Mutating a nanobody against a winged helix-turn-helix regulator

The starting design is a 122-residue nanobody that sits against helices and loops of a winged helix-turn-helix transcriptional regulator from Pseudomonadota. All structures and outcomes here are computer predictions, not laboratory measurements.

Target: MQKNAHRAVELLKCLSNEYRLMLICTLAGGELSVGELNQCMPFLSQSALSQHLAVLRDAGLVNTQRQSQSIVYYLSDSPGLELVEKLNQIYSDAAETE

Starting nanobody: QVQLQESGGGLVQAGGSLRLSCAVSGSTPRIIQMGWYRQAPGKQREFVASIFAGFIIEYRDSVKGRFTISRDNAKNTVYLQMNSLKPEDTAVYYCNAIQKKRSGRDGIPQYWGQGTQVTVSS

Backbone model:
């Protein structure tokens, strides 16, 4: 069984959601709590946002750290950010030509 | 110094159109998200539209199909085309930008414009 193919498929499944792509882009800028992430994405409820964060955490794309009464999220060392940045490059180049 | 400058607001009859522009000036930013918010008198600022990473677009439900956000990355400018305007769209419209830092994790640089008034009369 090819471990790398399985890992790639699981990563792609996790990234097949536009809100999870947004979360990775946002967390590239630093550690943020759910409340702070919700300020960046006010169109989601905190419960919906937490569910997406759980998917990312379970897939190893984000980590958490307890800070006092809050949990902050940050990107793990994974290929997830590189993939999202590549997608941005591809589609931003197309949008710029329009 | 980084600044967001909105333009294109004004007075328009119901059913009319306006196009708002928001330009980033002062630096060579790595913008990961730009968006529009609005605030009517006595109300909280509310989300209108955003464009993430150049391709992920989100709208407030009440403006879907009427408003279109777009981005010109060469000019570091985002636009909001507002069609079929209604009196309830009357508000000050604010541009917002989120910039990715090149290093460090000390939080996300976030910028707001001063706003542009949109008034829709019946």

Residues are numbered sequentially along each chain, not by an antibody scheme. In CDR2, Phe52, Phe55 and Ile56 lie on the target's helices, and Glu58 hydrogen-bonds to target Tyr19. Framework Tyr37 and Phe47 meet a target loop at Pro42. Gln33 of CDR1 hydrogen-bonds to the backbone of target Cys40, while CDR3 reaches target Ala28, Leu32 and Cys40. Each step mutates the working design, the best so far, and is compared with it.

The first step, F52R, replaces a CDR2 ring that rests on target Met22. The modelled interaction gets weaker, and no reliable pose emerges. A charged, flexible arginine is probably a poor partner for the nonpolar methionine.

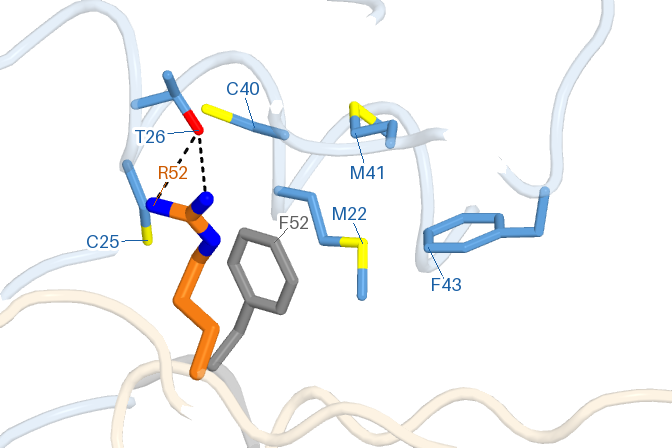
F52R near target Met22, Cys25 and Phe43, with the old side chain gray, the new one orange and target residues blue. Each close-up shows one of several predicted models, with close polar atoms joined by dashes; the description keeps to bonds found in a majority of the models.

Next, F55G removes the ring that lies against Leu87, Asn88 and Tyr91 on a target helix. This is predicted to impair binding severely, and the nanobody cannot be placed with confidence. Glycine has no side chain to cover this patch and may also loosen CDR2.

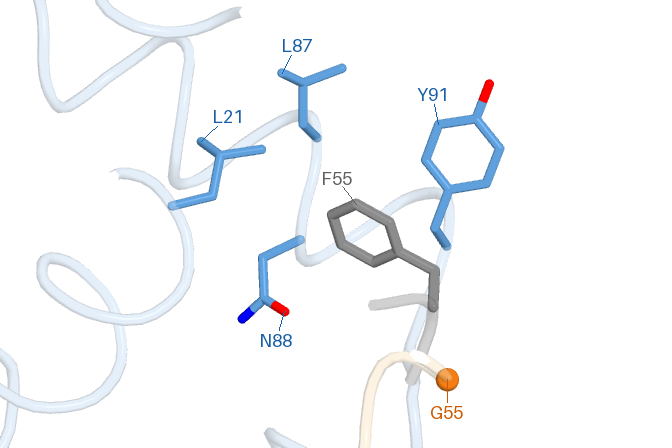
F55G beside target Leu21, Leu87, Asn88 and Tyr91.

I32P alters a CDR1 residue that only grazes target Thr26. The mutation is predicted to be deleterious, leaving the pose uncertain. So light a contact hardly explains the loss; proline may instead distort the backbone beside the nanobody's Gln33.

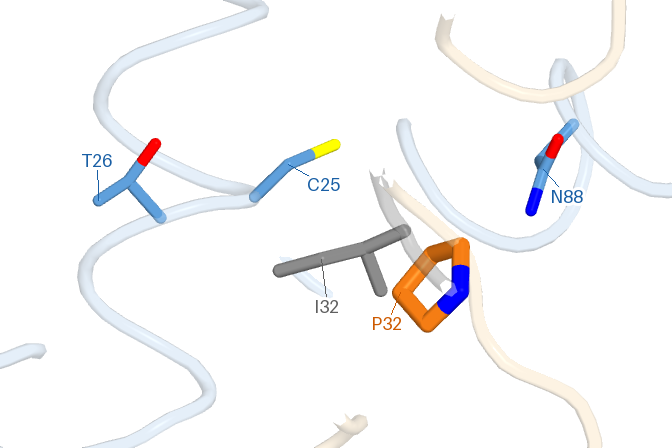
I32P with target Cys25, Thr26 and Asn88.

P29S and M34L together change two CDR1 residues, neither in steady contact with the target. The pair is expected to enhance affinity and enters the working design. Ser29 and Leu34 make no steady contact either, so any effect is presumably indirect, through loop shape or internal packing. Neither can be credited alone.

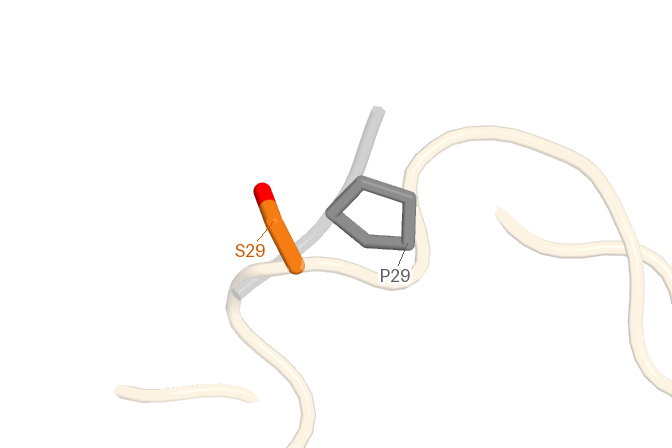
P29S, with no target residue close enough to draw.

K100H changes a CDR3 lysine that has no lasting target contact in the working design. The predicted effect is neutral, and Lys100 stays. The pose shifts and histidine settles against target Ala28 and Gly29, but touching these small residues apparently adds little.

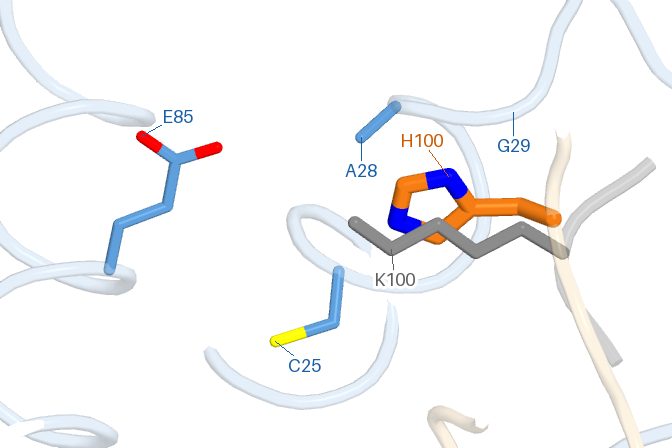
K100H near target Cys25, Ala28, Gly29 and Glu85.

The next step pairs E58I with R105P. Glu58 hydrogen-bonds to target Tyr19 and leans on it and Phe43, but lies near the like charge of target Glu18; Arg105 in CDR3 has no steady partner. Modelled binding is about unchanged, and the pair is set aside. In a shifted pose, Ile58 meets target Met22 and Phe43, while Pro105 stays free. Nonpolar packing and relief from repulsion may offset the lost hydrogen bond.

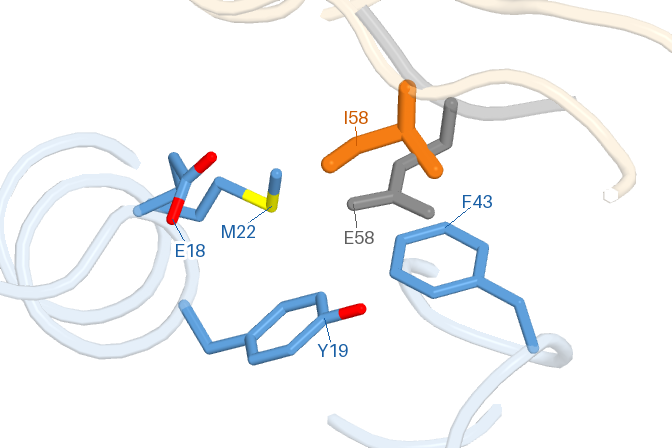
E58I among target Glu18, Tyr19, Met22 and Phe43.

A53T and F55S both fall in CDR2. Ala53 touches target Asn88 and makes a backbone hydrogen bond to target Ser92, while Phe55 covers the helix around target Tyr91. Together the mutations are expected to reduce affinity, and no dependable pose results. Losing the ring is a plausible cause, as with glycine, though the bulkier threonine may contribute.

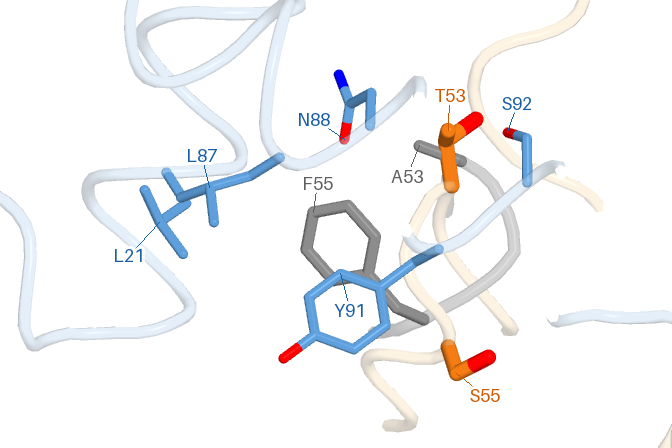
F55S and A53T with target Leu87, Asn88, Tyr91 and Ser92.

I32P is now combined with I108V. In the working design Ile32 rests on target Thr26, and Ile108 of CDR3 on target Leu32 and Cys40. The modelled interaction weakens. Val108 retains both partners, but the pose moves, Pro32 makes no steady contact, and the nanobody's Lys101 leaves target Leu32. Proline was unfavorable on its own, so valine need not be responsible.

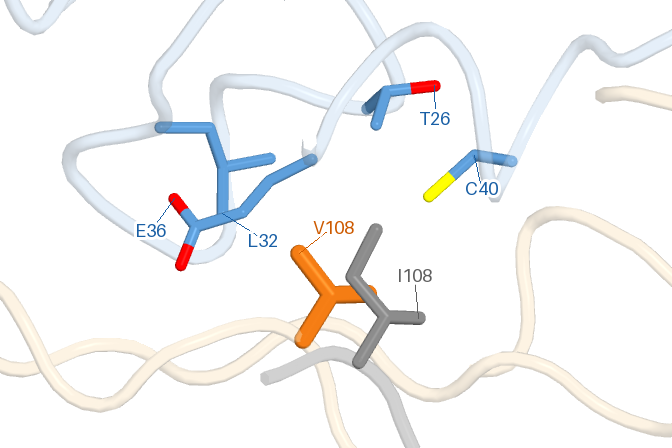
I108V with target Thr26, Leu32, Glu36 and Cys40.

R102S shortens a CDR3 side chain that just brushes target Gly29. Predicted affinity stays about level, and the working design is unchanged. Serine finds no steady partner, and neighboring Lys101 loses its contact with target Leu32. The arginine seems to contribute little.

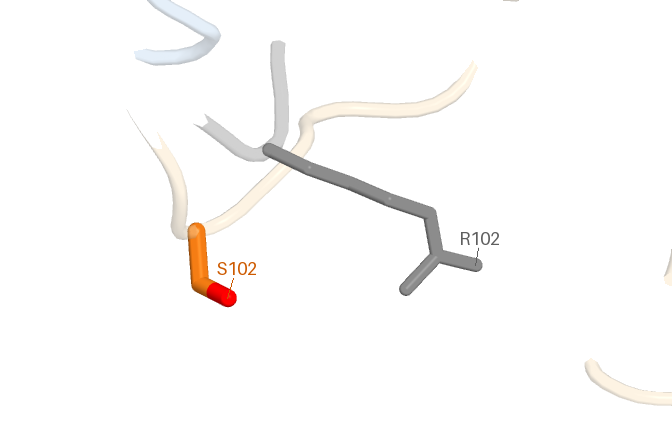
R102S, with the old binder laid onto the new pose and no target residue near enough to draw.

I108W puts a large aromatic ring where isoleucine nestles against target Leu32 and Cys40. Binding is predicted to suffer, and the model finds no convincing pose. Tryptophan is also hydrophobic, so the likely difficulty is its size and shape.

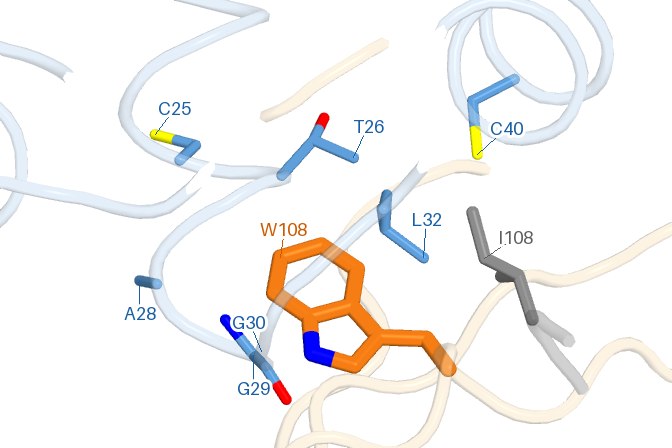
I108W near target Thr26, Gly29, Leu32 and Cys40.

F55G returns alongside R105G, removing both the ring on target Leu87, Asn88 and Tyr91 and an arginine with no steady contact. The combination is predicted to be deleterious. The nanobody shifts, and neither glycine holds on to the target. The missing ring again offers the simplest explanation.

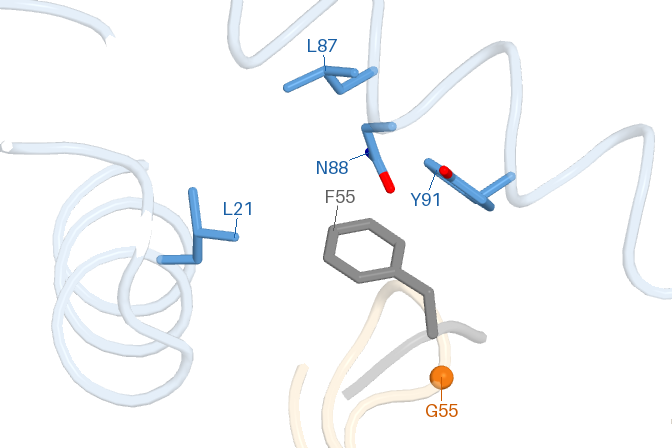
F55G facing target Leu21, Leu87, Asn88 and Tyr91.

S50D and I108S change a CDR2 serine at the edge of target Phe43 and the isoleucine on target Leu32 and Cys40. The modelled interaction gets much weaker, with no trustworthy pose. Aspartate would bring charge to an aromatic surface, and serine would give up hydrophobic packing. Either or both could account for the loss.

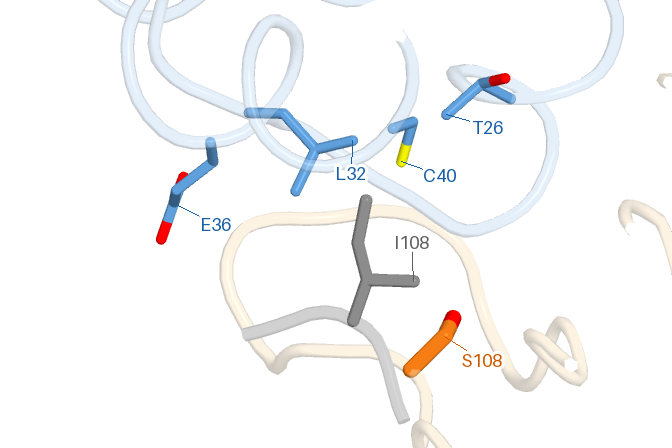
I108S with target Thr26, Leu32, Glu36 and Cys40, the variant laid onto the earlier design's pose.

F55Y adds a hydroxyl to the ring on target Leu87, Asn88 and Tyr91, while E58D shortens the side chain bonded to target Tyr19. The pair is predicted to improve binding and is carried forward. Tyr55 packs against target Asn88 and Tyr91 and gains a hydrogen bond to Asn88. Asp58 loses target Tyr19 but still touches Phe43 and remains near Glu18. The new bond is an attractive explanation, although this step cannot separate the mutations.

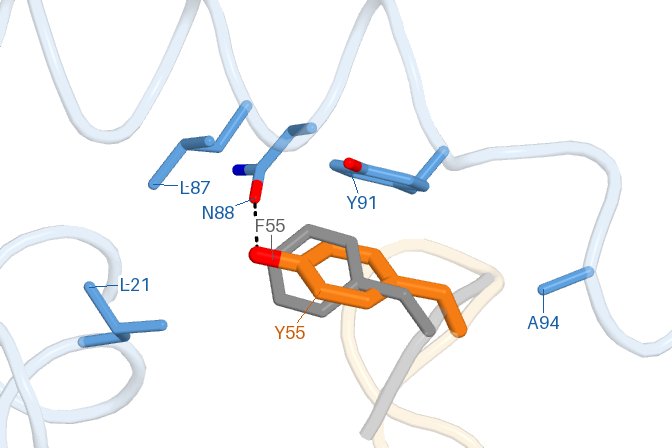
F55Y with target Leu87, Asn88, Tyr91 and Ala94.

Y55G and I56L remove that tyrosine from target Asn88 and Tyr91 and reshape its neighbor, which lies on target Glu18, Leu21 and Met22. A large drop in affinity is expected, and the pose becomes unreliable. Glycine at 55 could explain this by itself, so little is learned about leucine at 56.

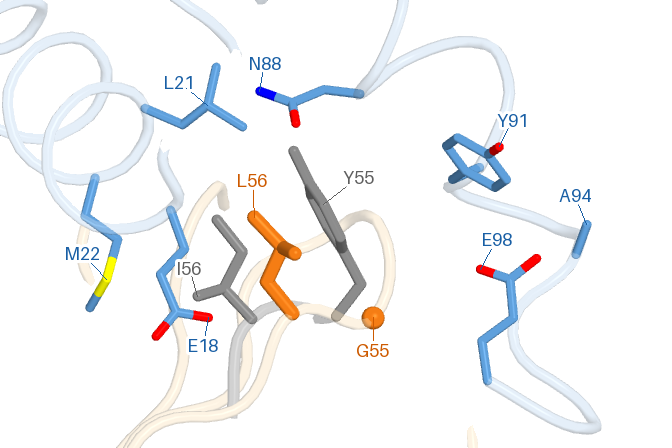
Y55G and I56L near target Glu18, Leu21, Met22, Asn88 and Tyr91.

F52I swaps the ring, now on target Met22 and Cys25, for a branched aliphatic side chain. This is predicted to impair binding greatly. Ile52 touches the same residues, and elsewhere the nanobody's Lys101 gains a salt bridge to target Glu36, which Ile108 also reaches. However, Ile56 loses target Glu18 and Lys101 loses target Gly30. The contacts alone do not explain so large a fall. Taken with F52R, it suggests that the flat ring matters, beyond simple hydrophobicity.

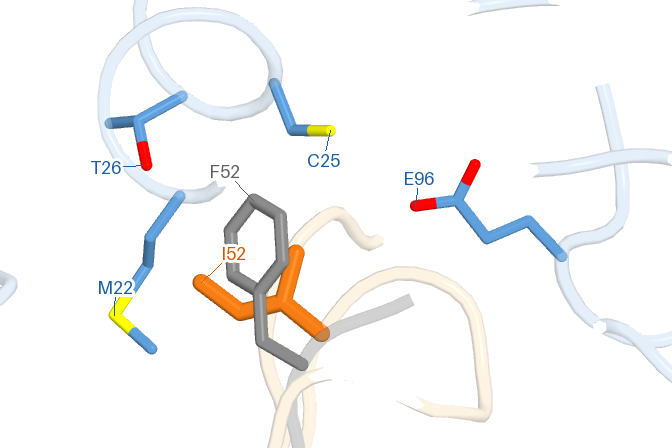
F52I with target Met22, Cys25, Thr26 and Glu96.

D58E lengthens the aspartate that touches target Phe43 near Glu18. The modelled interaction gets stronger, and the mutation is kept. Glu58 regains its hydrogen bond and packing with target Tyr19, probably because the extra methylene supplies the reach, although the like charge remains close. With this reversal, F55Y is the only change since the P29S and M34L design, which ties the predicted gain over that design to the tyrosine.

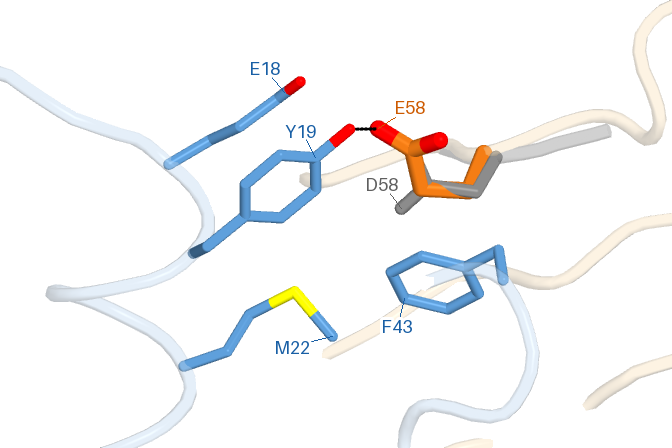
D58E with target Glu18, Tyr19, Met22 and Phe43.

This is the best design overall, carrying P29S, M34L and F55Y. It is predicted to bind far better than the start, though its modelled interface is only moderately certain.

Final nanobody: QVQLQESGGGLVQAGGSLRLSCAVSGSTSRIIQLGWYRQAPGKQREFVASIFAGYIIEYRDSVKGRFTISRDNAKNTVYLQMNSLKPEDTAVYYCNAIQKKRSGRDGIPQYWGQGTQVTVSS

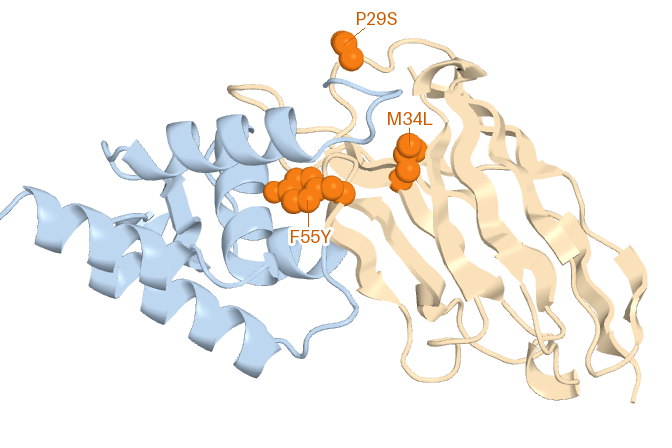
The final complex, with the target pale blue, the nanobody pale orange and side chains that differ from the start as orange spheres.

Against this target, the predictions favor aromatic side chains in CDR2: phenylalanine at 52 on target Met22 and Cys25, and tyrosine at 55, covering target Leu87, Asn88 and Tyr91 while hydrogen-bonding to Asn88. At 58 they prefer glutamate, which reaches target Tyr19, to aspartate, although isoleucine was tolerated alongside R105P. At 108, a medium-sized hydrophobic residue such as isoleucine appears to suit target Leu32 and Cys40. Ser29 and Leu34 are favored as a pair, while positions 100 and 102 accepted the substitutions tried. The nanobody's Gln33, Tyr37, Phe47 and Ile56 also line the interface but were never tested individually.

The predictions argue against arginine or isoleucine at 52, loss of the ring at 55, proline at 32, tryptophan at 108, and the combination of Asp50 with Ser108.